# Side-chain changes at the interface of a minibinder and an IS200/IS605 transposase

The target was a transposase of the IS200/IS605 family, a group of enzymes that move mobile DNA elements. The binding site covered a face formed by several strands, together with the loops beside them, and the binder was a helical miniprotein of 63 residues.

Target sequence: MRYDLKSSSHSVYSLNYHLILVVKYRRKIFTNQGIIDELKERTRNIAKNYDIQIANQEVDKDHMHILFSSKPTSNLTKFINALKTGTSKSIRHRFDVEDKLWNNVFWSDSYCLITTGEVTLGQLKKYVESQGEDNATNTKNKD

Starting binder sequence: SRMERLDALHDAAMDLWKELQDRGVDPTLPSSDGEIGRLRELARAAQRVAVRAWEAVQEIKRQ

Here is the predicted structure of the unmutated complex.
Amino acid sequence: MRYDLKSSSHSVYSLNYHLILVVKYRRKIFTNQGIIDELKERTRNIAKNYDIQIANQEVDKDHMHILFSSKPTSNLTKFINALKTGTSKSIRHRFDVEDKLWNNVFWSDSYCLITTGEVTLGQLKKYVESQGEDNATNTKNKD
Amino acid sequence: SRMERLDALHDAAMDLWKELQDRGVDPTLPSSDGEIGRLRELARAAQRVAVRAWEAVQEIKRQ
Repeated sequence: MRYDLKSSSHSVYSLNYHLILVVKYRRKIFTNQGIIDELKERTRNIAKNYDIQIANQEVDKDHMHILFSSKPTSNLTKFINALKTGTSKSIRHRFDVEDKLWNNVFWSDSYCLITTGEVTLGQLKKYVESQGEDNATNTKNKD
Repeated sequence: SRMERLDALHDAAMDLWKELQDRGVDPTLPSSDGEIGRLRELARAAQRVAVRAWEAVQEIKRQ
């Protein structure tokens, strides 16, 4: 069951998504922790610019899973495009990955974006409360 | 074990989707007639299986 919350001063319920990004032609780029850490850090930084809250990130050798929430007004297309561009650029600049890429292409053009489960009133309330409390520091990154 | 079977299912679904993707099958495009439309639906199904299997593993880890 899905429910809108409109009781707080600027509260908007969030939508939950599962995003999968895949490296072009399954090239195995994510082979050391330094590259993985950069990918995750850049993803979090880009998400902040689009009002996207990262709930979980899991990286495998040739793809990543991102569980995130957004406001209904968030521009997911712009976020995903910025994410692909920004993570590719950052990793190429900081690590020697060009010999692993197919034809200098990092991410595949297509991606998976699927809504996750039904959102309960409790989950929406917790998300709204965490947004208000998050001004001083980020929440824990483990999950 | 159950977790191992779910991981294997996830990996198989990812491999199928990635194979179709590498052949130019774009599951974000609308359904269409013929073989390309069927391949797009197959890629979408693989995506759903990968997501569900991954989510099931996360649920087991939370227990």

In the starting complex, binder helix 1 lay across the target's strand residues I20, V22 and H63 and reached two target loops, one bearing Y25 and R26, the other S108, S110 and Y111. Helix 2 met target H18, E58, H65, C112 and I114. At each step, a script swapped one or more residues in the template, the best design up to that point. All structures and effects described here were predicted by computation, and none was checked in the laboratory.

## Helix 1 against the strands and loops

The first step, Q21S in helix 1, had a positive predicted effect and gave a new template. The glutamine had hydrogen-bonded to target S108 and S110, whereas serine kept only the bond to S110. Elsewhere, binder W17 gained its own hydrogen bond to S110, and binder T28 and R48 came to rest against target Y111 and I114, respectively. The shorter side chain may have let its neighbours settle closer to the target.

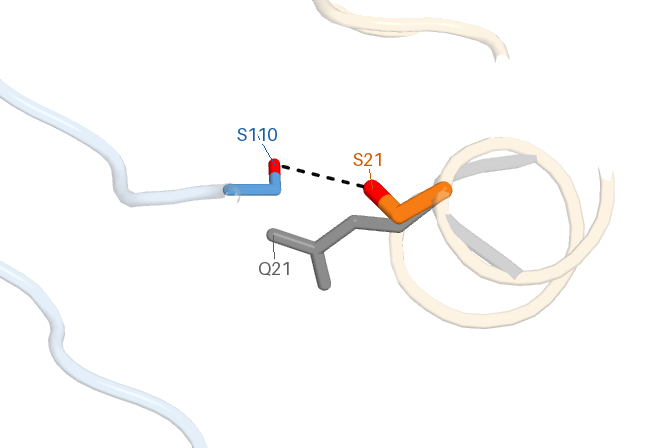
Q21S beside target S110, with the old binder laid onto the new pose, the old side chain in gray, the new one in orange and the target residue in blue. Dashes in these pictures mark polar contacts in a single prediction; the text goes by what most predictions agree on, which may be fewer bonds.

With K18M, one turn earlier in the helix, the modelled interface improved again, and the swap was kept. Methionine preserved the lysine's contacts with target V22 and R26 but gave up its salt bridge to target D62. R26 also changed partners, leaving binder E19 and D22 for binder D11. An uncharged side chain plausibly suited a place between a hydrophobic valine and a positive arginine better than lysine had.

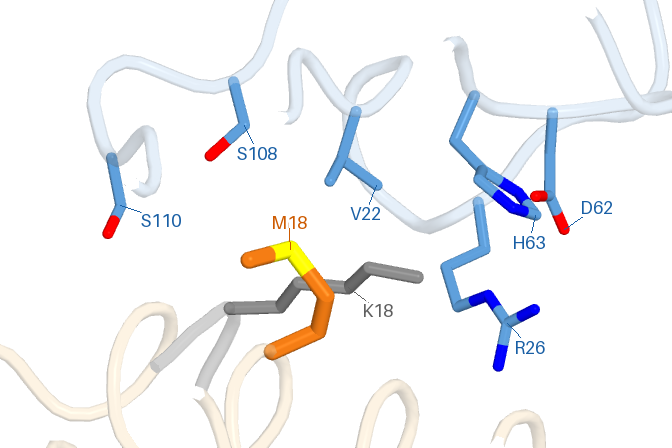
K18M with target V22, R26, D62, H63, S108 and S110.

The next variant, W17F, was predicted to bind far worse and was dropped. The tryptophan had spanned target I20, V22, S110, Y111 and C112, and of these phenylalanine reached only C112. Aromatic character alone was apparently not enough, since the smaller ring covered less surface and had no NH group with which to bond to S110.

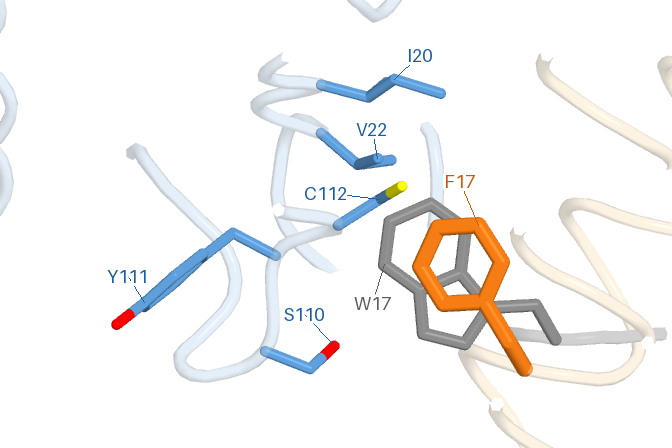
W17F with target I20, V22, S110, Y111 and C112.

After M14W, predicted affinity was much lower, so the template kept its methionine. Tryptophan touched the same target residues, I20, V22 and H63, but the binder shifted. Binder H10 lost its contacts with target H63 and H65, and binder D11 lost a backbone hydrogen bond with target R26. The rigid double ring probably needed more room than this part of the strand surface offered.

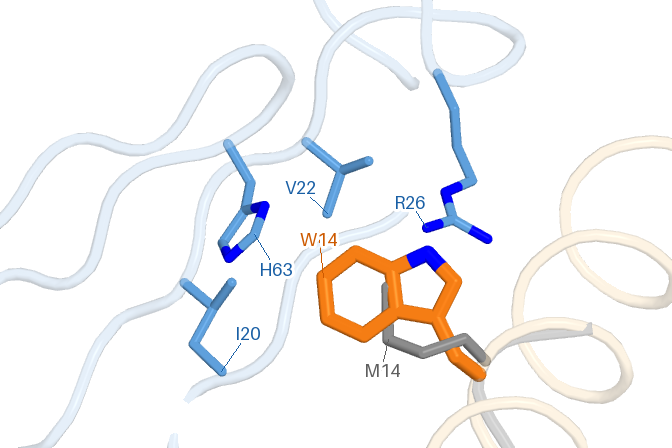
M14W with target I20, V22, R26 and H63, the old binder laid onto the new pose.

## The edge of helix 2 and the face of helix 1

R48A, in helix 2, left predicted affinity essentially unchanged and was not adopted. The arginine had only grazed target I114, and alanine made no lasting contact. The long, charged side chain therefore seemed to contribute little at this edge of the interface.

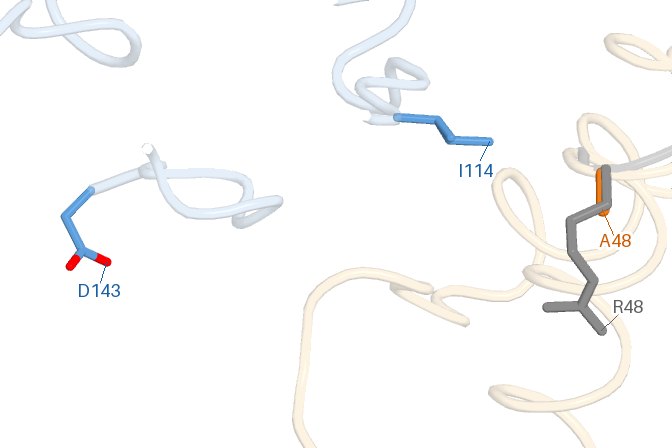
R48A with target I114 and D143.

When M14L/W17M/D22E altered three positions of helix 1 together, the modelled interface deteriorated sharply, and the template stood. Leucine at 14 exchanged a contact with target V22 for one with R26, while glutamate at 22 stayed against target Y25 and added a salt bridge to K24. Methionine at 17 retained only target C112 among the tryptophan's partners. The resemblance to W17F made position 17 the likeliest cause, although this step could not separate the swaps.

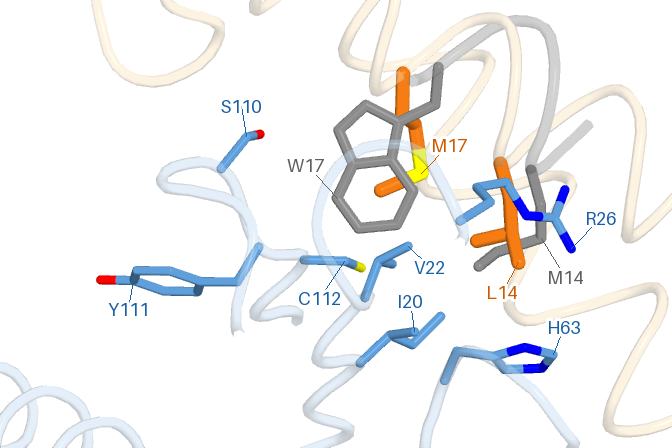
M14L/W17M with target I20, V22, R26, H63, S110, Y111 and C112.

Another triple swap, M3I/M14L/P27V, made the modelled interaction stronger, and all three changes entered the template. Position 3 of helix 1 had no stable target contact before or after. Leucine at 14 lay against target R26 and H63, where methionine had met I20, V22 and H63. In the binder's loop, valine at 27 brushed target S110 and Y111, where proline had brushed S110 alone. Binder D22 also gained a salt bridge to target K24. The benefit could not be assigned to any one swap.

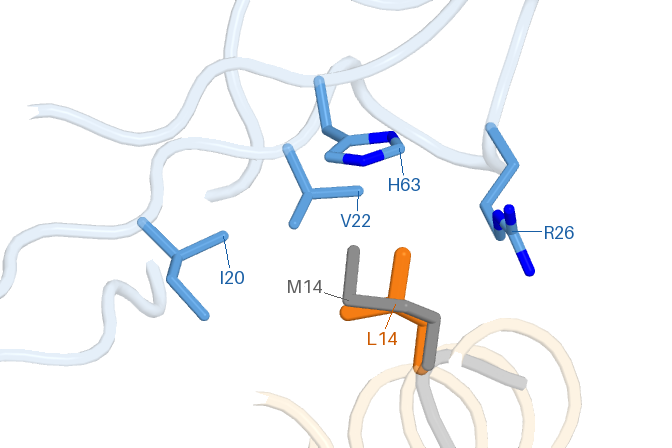
M14L with target I20, V22, R26 and H63.

On this template, R48V was predicted to bind about equally well, and arginine was retained. Valine, like arginine, made only glancing contact with target I114. Together with the alanine variant, this suggested that the position was tolerant and that a small hydrophobic side chain gained nothing from the nearby isoleucine.

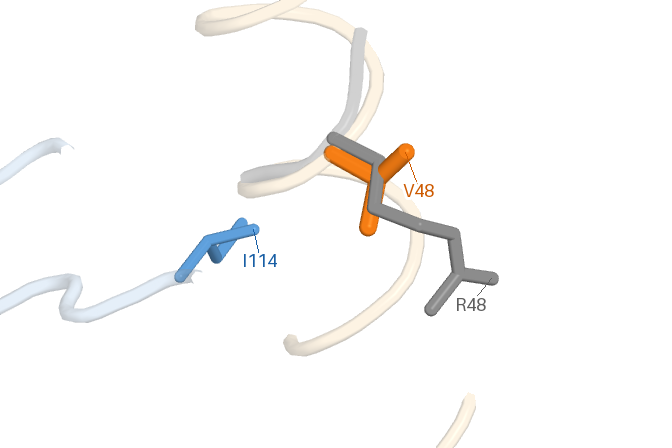
R48V with target I114.

## The basic loop and the neighbouring hydrophobic patch

The predicted effect of D22E alone was neutral, and the template did not change. Glutamate remained against target Y25 but did not reproduce the aspartate's salt bridge to target K24. That particular ion pair thus appeared dispensable, at least while the binder kept an acidic residue near this positively charged loop.

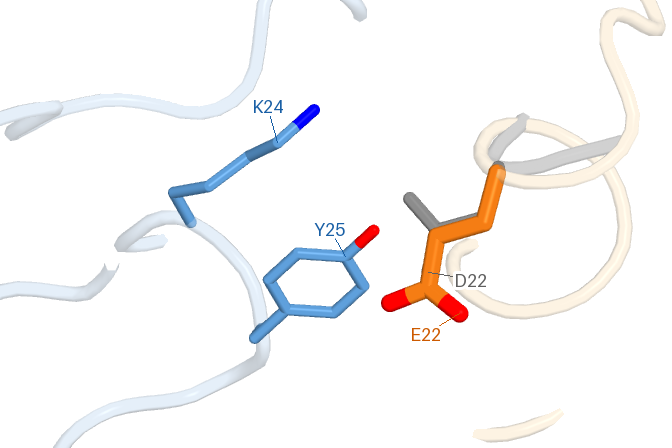
D22E with target K24 and Y25.

L14E/D22R/Q47Y, which involved both helices, had a strongly negative predicted effect and was discarded. The binder could not be placed reliably on the target, so only the old contacts offered clues. A charge had replaced the leucine lying against target R26 and H63, and a positive residue had replaced the partner of target K24. A bulky ring had also replaced the glutamine that bonded to the backbone of target Y111 and touched C112. Any of these changes could have contributed.

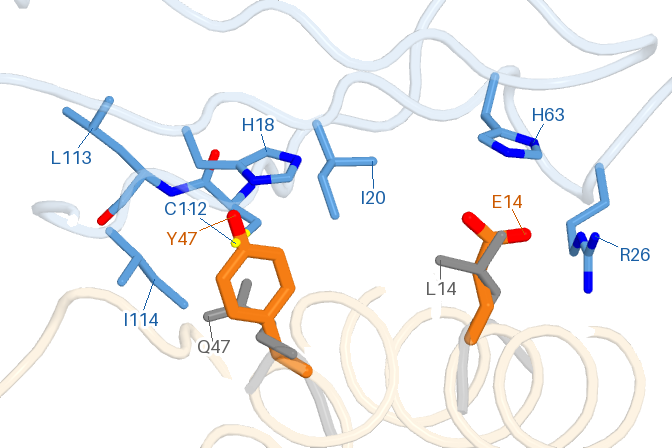
L14E/Q47Y with target H18, I20, R26, H63, C112, L113 and I114, the variant laid onto the earlier design's pose.

Taken by itself, W17M made the modelled interaction much weaker, and tryptophan stayed. Methionine again touched only target C112, losing I20, V22, Y111 and the hydrogen bond to S110. The binder also moved, and its D22 came away from target Y25. A flexible hydrophobic chain seemed no more able than phenylalanine to link the target's strands to the adjacent loop.

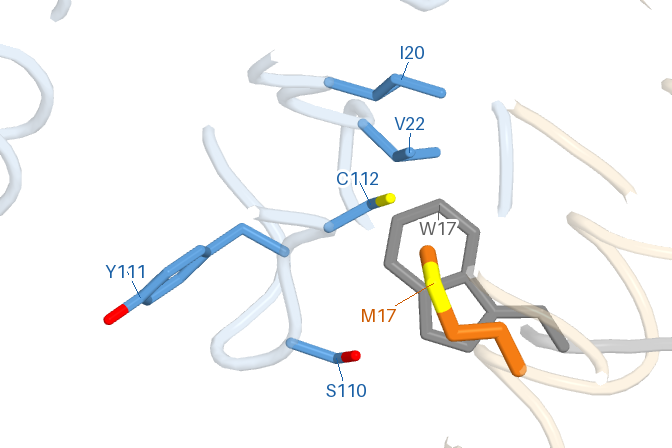
W17M with target I20, V22, S110, Y111 and C112.

Predicted affinity was far lower with D11P, which was not carried forward. The aspartate had held target R26 through both a salt bridge and a backbone hydrogen bond, whereas proline scarcely reached it, and the pose changed. Because proline lacks both a charge and a backbone NH, the result may have reflected the lost pairing, a distortion of helix 1, or both.

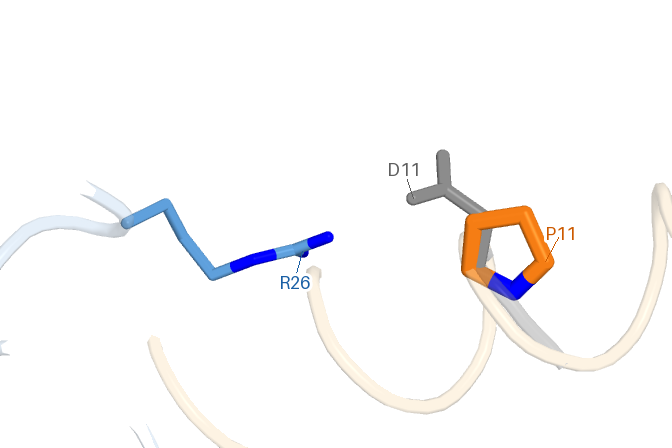
D11P with target R26, the old binder laid onto the new pose.

## Helix 1 between the two target loops

The combination W17M/S21Q/A43V was predicted to bind much worse than the template and was set aside. Methionine at 17 touched target Y111 and C112 but lost I20, V22 and S110. Glutamine at 21 rested against target S110, where serine had only skimmed S108 and S110, and position 43 in helix 2 made no persistent contact with either side chain. Given the result for W17M alone, losing the tryptophan probably explained much of the decline, though the other swaps may have added to it.

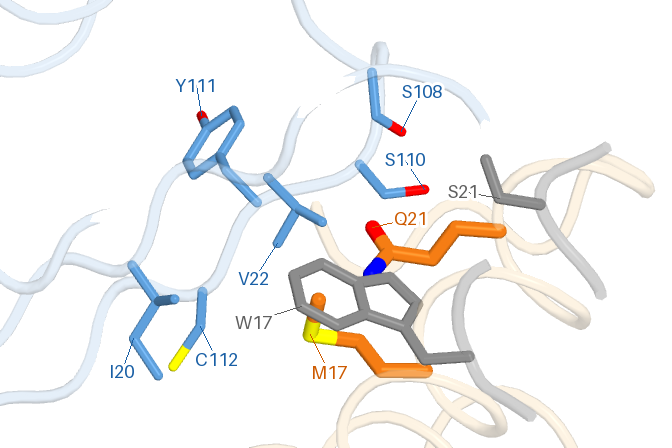
W17M/S21Q with target I20, V22, S108, S110, Y111 and C112.

With M18R, the modelled interface deteriorated greatly, and methionine was kept. Arginine still lay against target V22 and R26 and even formed hydrogen bonds to S108 and S110. However, the binder shifted: its W17 lost target I20 and the hydrogen bond to S110, and its D11 lost the backbone bond with R26. Both lysine and arginine had now fared worse than methionine, which suggested that positive charge was unwelcome beside R26. The new hydrogen bonds apparently did not make up for the disturbance around W17.

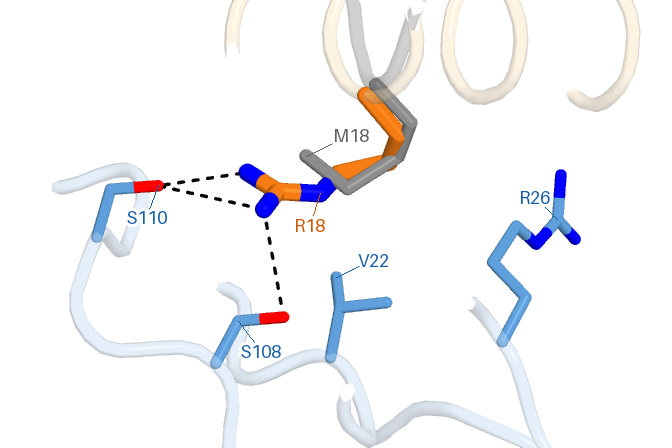
M18R with target V22, R26, S108 and S110, the old binder laid onto the new pose.

S21Q, which restored the starting residue, had a negative predicted effect, so serine remained. Glutamine made fuller contact with target S110 than serine had, while binder D22 lost its salt bridge to target K24. These contacts did not readily explain the result, since D22E had lost the same bridge at no evident cost. The swaps in both directions nevertheless agreed in favoring the smaller residue.

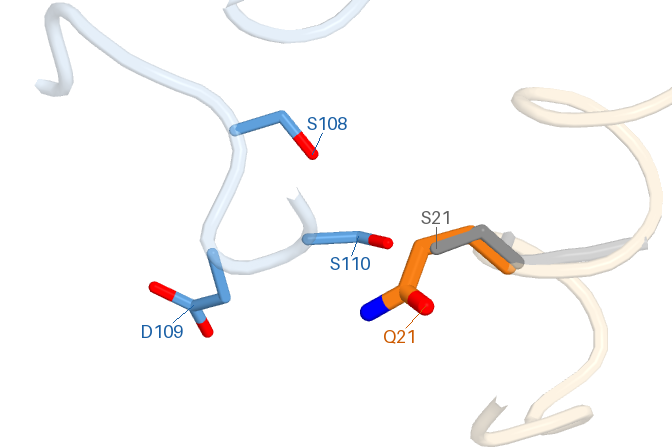
S21Q with target S108, D109 and S110, the old binder laid onto the new pose.

The modelled interaction became weaker with D22F, and the template was again retained. Phenylalanine kept the contact with target Y25 but could not pair with K24. As glutamate had been tolerated without that salt bridge, the cost more plausibly came from replacing an acidic group with a hydrophobic ring beside a basic loop.

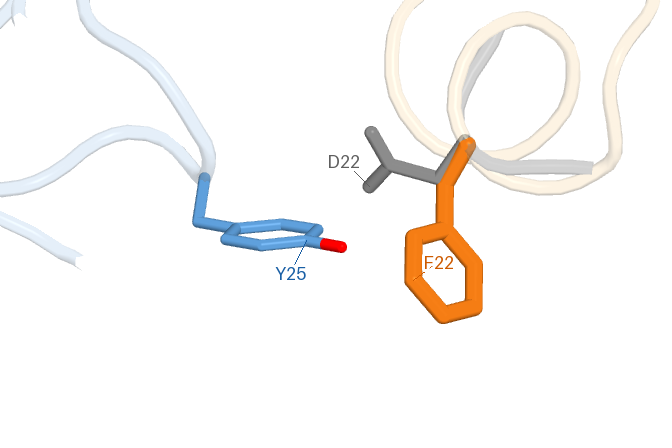
D22F with target Y25, the old binder laid onto the new pose.

## The interface as a whole

The best design overall carried M3I/M14L/K18M/Q21S/P27V. It was predicted to bind far better than the starting design, and its interface was modelled with confidence.

Final binder sequence: SRIERLDALHDAALDLWMELSDRGVDVTLPSSDGEIGRLRELARAAQRVAVRAWEAVQEIKRQ

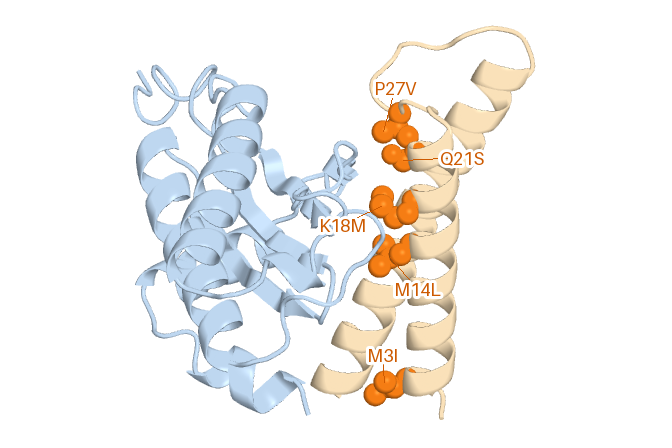
The whole final complex, with the target in pale blue, the binder in pale orange and the side chains that differ from the start as orange spheres.

The predictions favored a binder built around tryptophan at 17, covering target I20, V22, Y111 and C112 and bonding to S110. Around it, they favored a medium-sized hydrophobic residue such as leucine or methionine at 14, uncharged methionine at 18 and a small serine at 21. Acidic residues suited the target's basic loop, with binder D11 and D15 paired to R26 and either aspartate or glutamate at 22 beside Y25.

The rest of the modelled interface came from binder H10 on target H63 and H65, and from helix 2. There, Q47 met target Y111 and C112, V51 met H18, W54 covered H18, E58, H65 and L67, and Q58 bonded to target E58. These binder positions, like D15, were never varied alone, so their preferences remained open, whereas position 48 accepted arginine, alanine or valine.

The predictions argued against a smaller side chain at 17, a bulky ring at 14, positive charge at 18, proline at 11, glutamine at 21 and phenylalanine at 22. Above all, they favored keeping binder W17 seated across the target's strands and loop, even when a swap offered extra hydrogen bonds nearby.